A lone tryptophan marks this site on the acyl carrier protein of Fulvivirga, sharing the surface with hydrophobic side chains and several acidic ones. The binder is a helical miniprotein of 94 residues.

Target sequence: MVKPKSQGEIIVFLQKVIAEETKLPYSDVDENLGLHQFGLDSISSVYLLEKVENYYGITISPLYFWDYPTIRLLATQIFKENFQQQ

Starting binder: SVGVEDVDLEELLEAYERRIERMPDKERARLHRRLAREFRKNEDFLEIFVEAAIEALRELGIEPTEENIVDMFAAPGSRGRRLFQLVAELRAER

Folding the sequences together gives this model.
Amino acid sequence: MVKPKSQGEIIVFLQKVIAEETKLPYSDVDENLGLHQFGLDSISSVYLLEKVENYYGITISPLYFWDYPTIRLLATQIFKENFQQQ
Amino acid sequence: SVGVEDVDLEELLEAYERRIERMPDKERARLHRRLAREFRKNEDFLEIFVEAAIEALRELGIEPTEENIVDMFAAPGSRGRRLFQLVAELRAER
Repeated sequence: MVKPKSQGEIIVFLQKVIAEETKLPYSDVDENLGLHQFGLDSISSVYLLEKVENYYGITISPLYFWDYPTIRLLATQIFKENFQQQ
Repeated sequence: SVGVEDVDLEELLEAYERRIERMPDKERARLHRRLAREFRKNEDFLEIFVEAAIEALRELGIEPTEENIVDMFAAPGSRGRRLFQLVAELRAER
């Protein structure tokens, strides 16, 4: 499993995977746009979530896609809950 | 008109689970099964999806029967993207 040093690493990973899944240029995957604006559906979102889980060795609720609806918000929450010592 | 309060949520979820069992694409079915598990854990989440599906069907001029709502839950392509978008909008309003 990979351990990120910051939410920024998770942001970059999410942008890469979303660009691959949606066939968008990497430059179009803005971390501050709503996730629904990239042409994802519920199933592609679960698939994306599983790629994140497998890469980092964690478990994430699918609800995160709606509770943290931008790449930045999602990455920040994932980092905070799973990799940031509190 | 039909609203989420007119839908038997347990019956609908059971119908969705039966649809998943019939899906020929096993990877797609597995992803849907994970989503169905979240619906069982969180009725509010299921309610939002049902409400979004009813609205999507209204936009298409399709009667929001149980079968048609399940079809929306399972739909790929533009219908699946529209459902996802409507869920996000309803979630933001709540």

Every structure and every change in binding here is a prediction, not a measurement.

Initially, the binder's helices 3 and 5 flank that tryptophan, W66, while helix 2 lies across the target's I43, V46, Y47 and E50. Each design mutates the template, meaning the best binder so far.

## Design 1

Problem: Do E38A, D44E and F45M leave the starting binder's predicted affinity intact?

Solution: No, predicted affinity actually increases. On helix 2, the binder's E38 touches only the target's P62, whereas alanine meets both P62 and L63. On helix 3, M45 keeps the phenylalanine's contacts with target L63 and W66, and position 44 has no steady contact either way. Removing a charge from a nonpolar patch plausibly helps, though the credit cannot be divided. All three mutations enter the template.

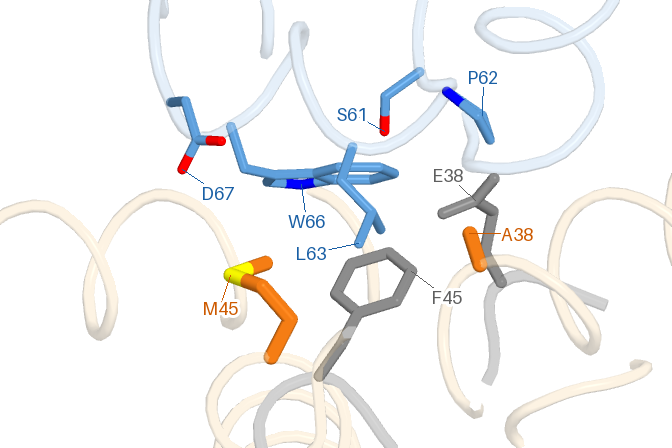
F45M and E38A near target P62, L63 and W66, with old side chains gray, new ones orange and target residues blue. In every panel, a dashed line is a polar contact in that particular model; only those that persist from model to model count as bonds in the text.

## Design 2

Problem: For the R91K variant, indicate the direction of any predicted change in binding.

Solution: Upward: modelled binding improves. On helix 5, arginine forms a salt bridge with the target's D67. Lysine instead hydrogen-bonds to the backbone of target W66 while still resting against that residue, so its slimmer tip may fit better here. R91K is carried forward.

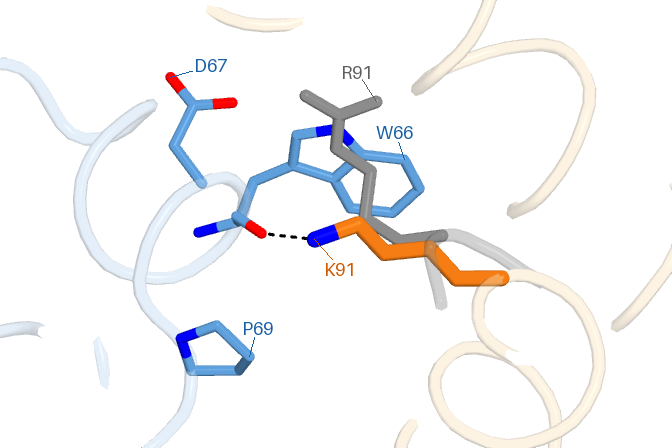
R91K beside target W66, D67 and P69.

## Design 3

Problem: Is the variant with L31A, N42D and A88R predicted to improve on the template?

Solution: No, it is a large predicted step backward. The binder's A31 retains target I43, V46 and Y47 but loses E50. In a binder loop, D42 keeps the contact with target L63, now placing a charge against it. On helix 5, R88 reaches beyond target H36 to P69. Crowding or a poorly placed charge could be responsible, but neither is isolated. The template stays.

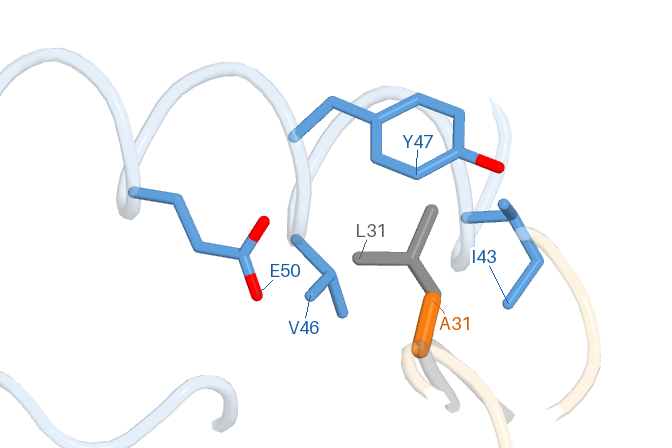
L31A facing target I43, V46, Y47 and E50.

## Design 4

Problem: True or false: the variant with M45Y, A88E and K91F is expected to outperform the template.

Solution: False, it is expected to underperform. Binder position 45, which touches target F65 and W66 in the current template, shifts to L63 and a hydrogen bond with D67. E88 adds hydrogen bonds to the target's H36 and L35 backbone, while F91 loses the lysine's bond to the W66 backbone. The new polar contacts may not repay the cost of shedding water. None of the mutations is kept.

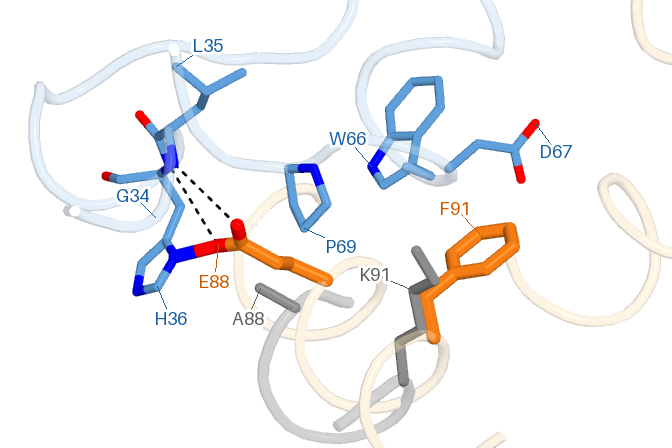
A88E and K91F with target L35, H36, W66 and D67.

## Design 5

Problem: Is the variant with E27Q, I48T and F49G predicted to bind more tightly than the template?

Solution: No, less tightly in the model. The binder's F49 lies against target S42 and W66, whereas glycine only grazes W66. Position 48 loses its own contact with that tryptophan, and position 27, previously free, just brushes target Y47. Replacing a ring with glycine probably leaves a gap and weakens helix 3, although the other mutations may contribute. The template stands.

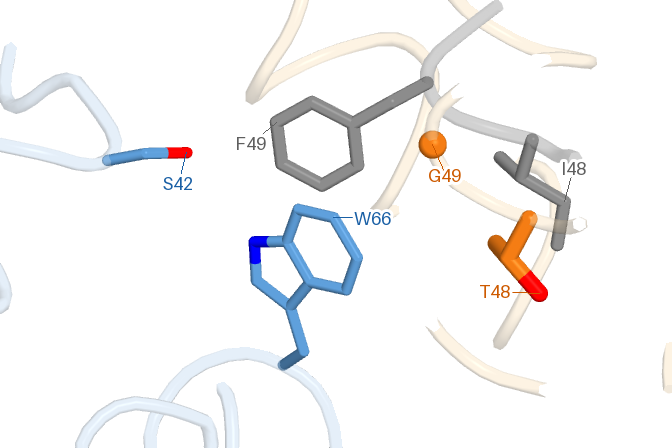
F49G and I48T near target S42 and W66.

## Design 6

Problem: Relative to the template, is M45Y alone predicted to make a tighter or a looser binder?

Solution: Looser, by prediction. Tyrosine keeps target W66, gains L63 and hydrogen-bonds to D67, but gives up F65. The binder's L35 also loses target F65, and its I48 loses W66. Flexible methionine seems to settle among these aromatic residues better than a rigid ring, so M45 remains.

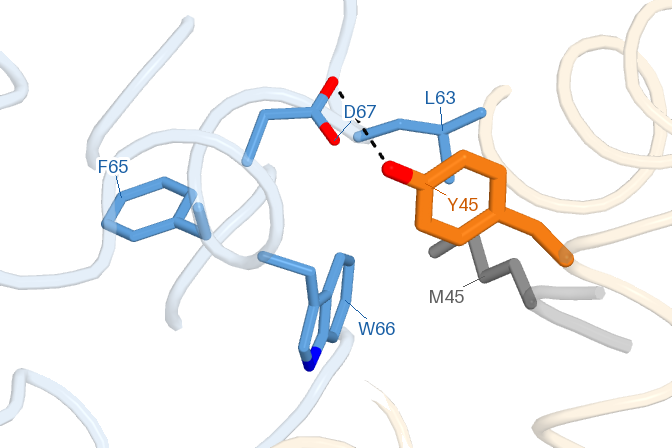
M45Y among target L63, F65, W66 and D67.

## Design 7

Problem: Does L31H leave predicted affinity intact?

Solution: Yes, predicted affinity is about the same. Like leucine, histidine covers the target's I43, V46 and Y47. It also hydrogen-bonds to target E50, but the binder's R34 loses its salt bridge to that glutamate, so gain and loss may cancel. The template keeps L31.

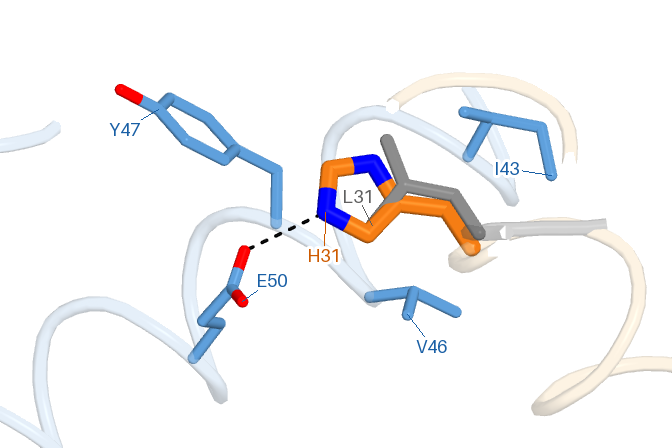
L31H against target I43, V46, Y47 and E50.

## Design 8

Problem: For the A38Y variant, which way, if any, does predicted binding move?

Solution: Downward: computed binding deteriorates sharply. Tyrosine touches target P62 as well as L63, yet the binder's R34 loses P62, and its L35 and M45 both lose F65. A bulky ring here probably props the neighbouring side chains away from the target. Alanine stays.

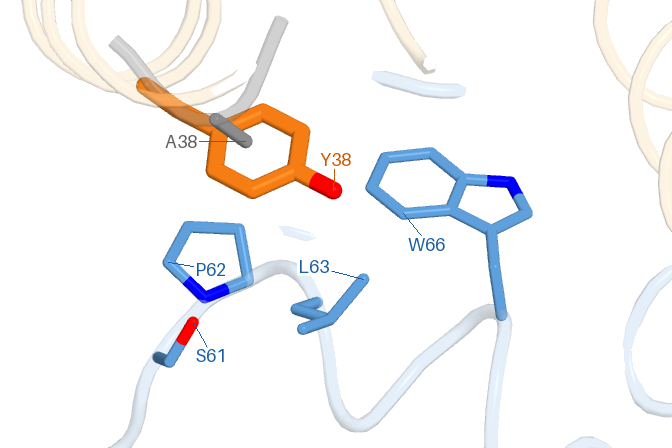
A38Y beside target P62, L63 and W66.

## Design 9

Problem: Would you expect F84N, A88L and K91W together to improve on the template?

Solution: No, the prediction is a big step backward. On helix 5, the binder's F84 nestles among target L35, H36, L40, D41, S42 and F65. Asparagine covers less of this pocket, though it hydrogen-bonds to the target's S45, W66 and L40 backbone. L88 adds contacts with target F65 and W66, and W91 trades the W66 backbone bond for one to D67. These gains apparently cannot replace a filled pocket, although any of the mutations could be costly. All are dropped.

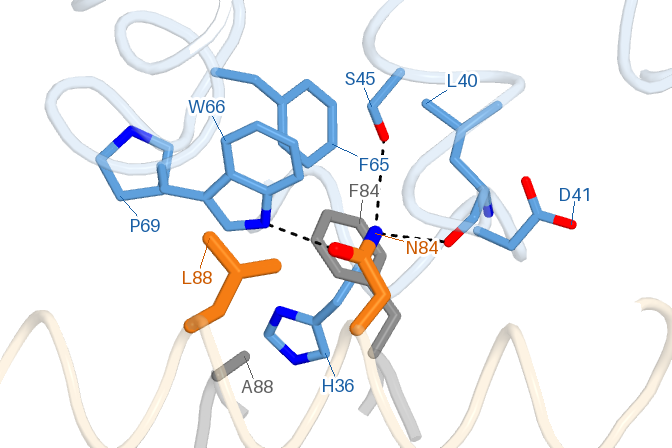
F84N and A88L with target H36, L40, S45, F65 and W66.

## Design 10

Problem: True or false: the variant with H32P, F84L and V87S would outperform the template in predicted binding.

Solution: False, it is predicted to underperform badly. Leucine at 84 retains target H36, L40 and D41 but misses L35, S42 and F65. The binder's P32 still touches target I43, and its S87 still touches W66. An underfilled pocket and a proline straining helix 2 are both plausible causes. The template is unchanged.

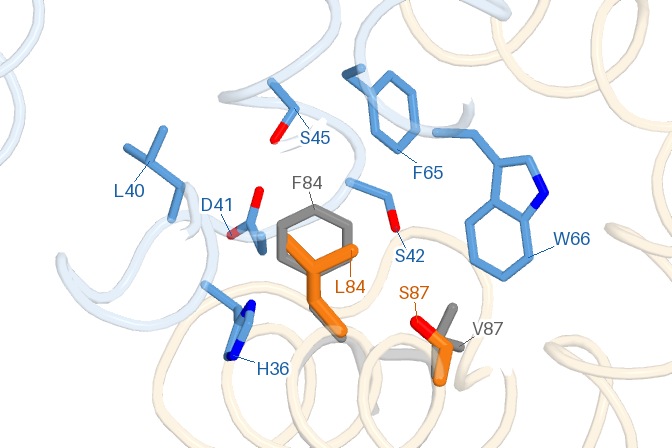
F84L and V87S near target H36, L40, D41 and W66.

## Design 11

Problem: In the model, does the A88I variant bind more tightly than the template?

Solution: No, it is predicted to bind less tightly. Both side chains touch the target's H36, and the only loss is a distant one, between binder R34 and target P62. The contacts explain little, though a β-branched residue may suit this helical position less well than alanine. A88 is retained.

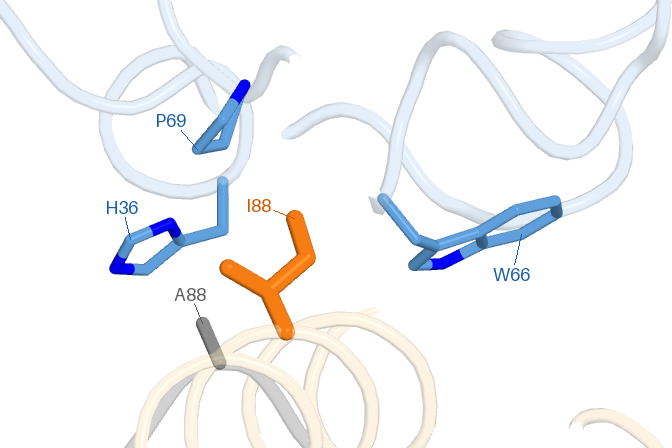
A88I beside target H36, W66 and P69.

## Design 12

Problem: Compared with the template, is the R28K variant modelled as a tighter or a looser binder?

Solution: It is modelled as looser. On helix 2, arginine only skims target I43, and lysine makes no steady contact. Elsewhere, the binder's L35 and M45 lose target F65, but the local contacts do not explain why. R28 stays.

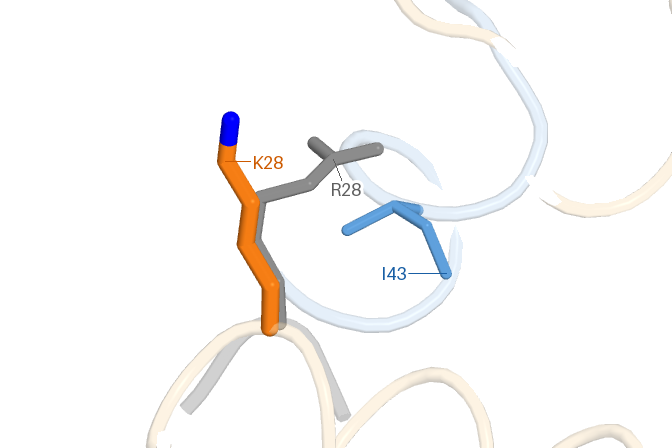
R28K near target I43.

## Design 13

Problem: Do I48T, Q85R and V87A leave predicted affinity intact?

Solution: No, predicted affinity actually rises. The partners are unchanged: binder positions 48 and 87 touch target W66, and 85 touches H36. The binder's L35 also gains target S42. Smaller side chains may seat the tryptophan more comfortably, and arginine may suit the acidic surface, but these effects cannot be separated. All three mutations join the template.

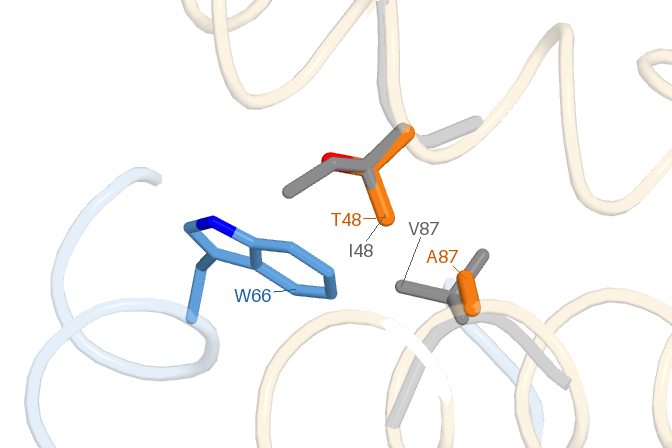
I48T and V87A around target W66.

## Design 14

Problem: For the variant with R34H, T48W and R81L, give the direction of any predicted change in binding.

Solution: Downward: predicted binding deteriorates greatly. On helix 2, R34 forms salt bridges with target E50 and E53, hydrogen-bonds to the I60 backbone and leans on V46. Histidine exchanges all this for a contact with P62. The binder's W48 loses target W66, while L81 extends from G39 to L40 and D41. Losing the arginine's network is a likely cause, though not tested alone. Nothing is carried forward.

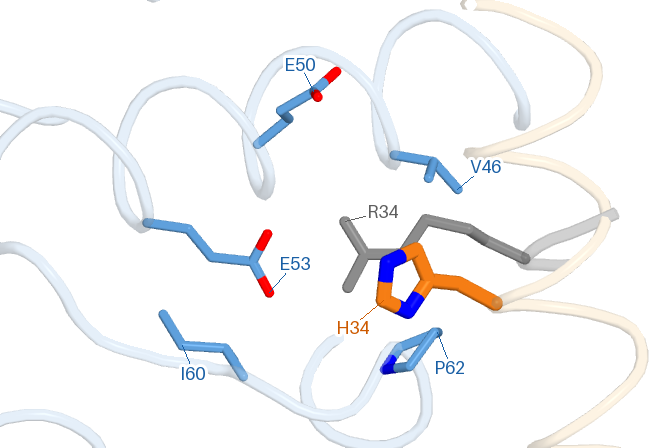
R34H with target V46, E50, E53, I60 and P62.

## Design 15

Problem: Is the variant with R30P, L31A and R85Y a predicted improvement on the template?

Solution: No, the two are predicted to be roughly equal. P30 loses a salt bridge to target E50, and A31 no longer reaches that residue, while Y85 stays against H36. Meanwhile, the binder's R28 gains a salt bridge to target D41, and its E89 a hydrogen bond to H36, which may offset the losses. The template remains.

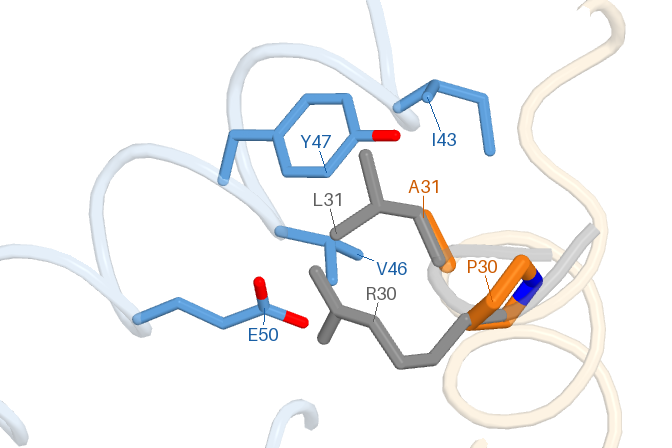
L31A and R30P facing target I43, V46, Y47 and E50.

## Design 16

Problem: True or false: the variant with L31A, R34M and F84I is predicted to outperform the template.

Solution: False, its computed binding falls far short. Methionine at 34 touches target V46 and P62 but cannot form the arginine's salt bridges or backbone bond. Isoleucine at 84 loses target L35 and L40, and A31 again loses E50. Since L31A is tolerated in the previous combination, suspicion falls on the other two mutations. None is adopted.

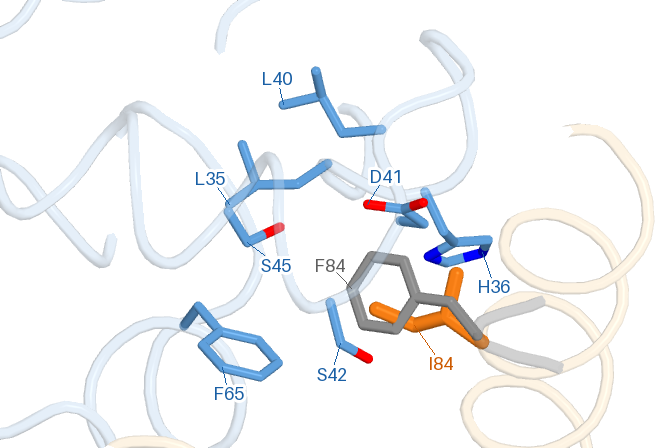
F84I among target L35, H36, L40, D41, S42 and F65.

## Design 17

Problem: Is the variant with A38E, M45F and A87V expected to bind more tightly than the template?

Solution: No, it is expected to bind far less tightly. Each mutation restores a starting residue. E38 loses target L63, F45 exchanges F65 for L63, and V87 still touches W66. The binder's L35 also loses target S42, I43 and F65, suggesting that the larger residues together hinder close approach. The template is retained.

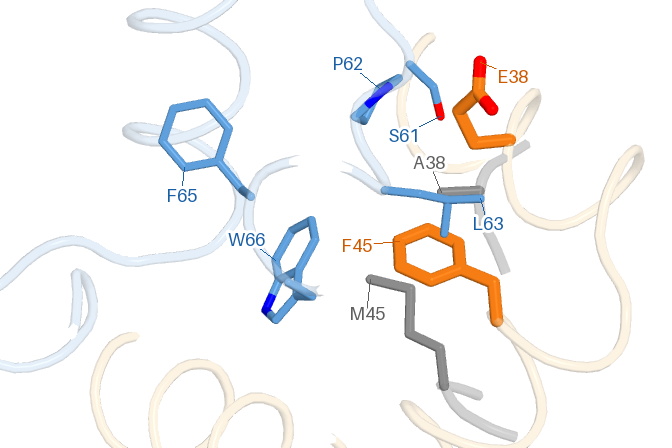
M45F and A38E near target P62, L63, F65 and W66.

## The resulting binder

Design 13 is the overall best, with far better predicted binding than the start. It carries E38A, D44E, F45M, I48T, Q85R, V87A and R91K.

Final sequence: SVGVEDVDLEELLEAYERRIERMPDKERARLHRRLARAFRKNEEMLETFVEAAIEALRELGIEPTEENIVDMFAAPGSRGRRLFRLAAELKAER

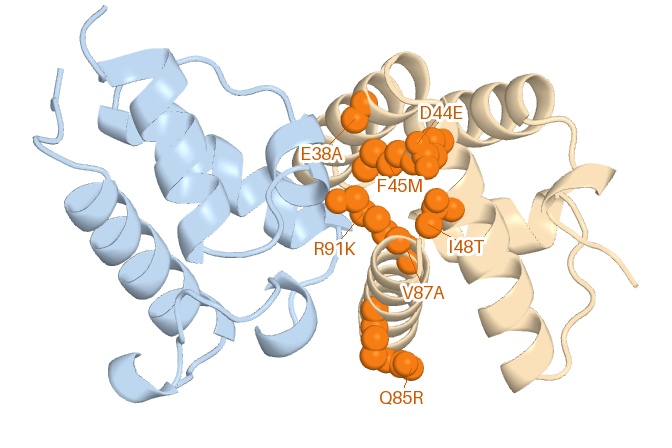
The whole final complex, with the target pale blue, the binder pale orange and side chains that differ from the start as orange spheres.

## What this target wants

The predictions favor two anchors on the binder: phenylalanine at 84, filling the pocket around target H36, L40 and F65, and arginine at 34, pairing with target E50 and E53. Every design replacing either fares far worse, though always alongside other mutations.

Around the target's W66, they favor flexible M45, aromatic F49 and a lysine at 91 that reaches the backbone, with compact T48 and A87 accepted together with R85. Alanine suits position 38, facing target P62 and L63, and position 88, facing H36. Binder position 31 is more forgiving and accepts histidine.

The modelled results argue against bulk at binder positions 38 and 88, a ring at 45, lysine at 28, and giving up close nonpolar contact for extra hydrogen bonds.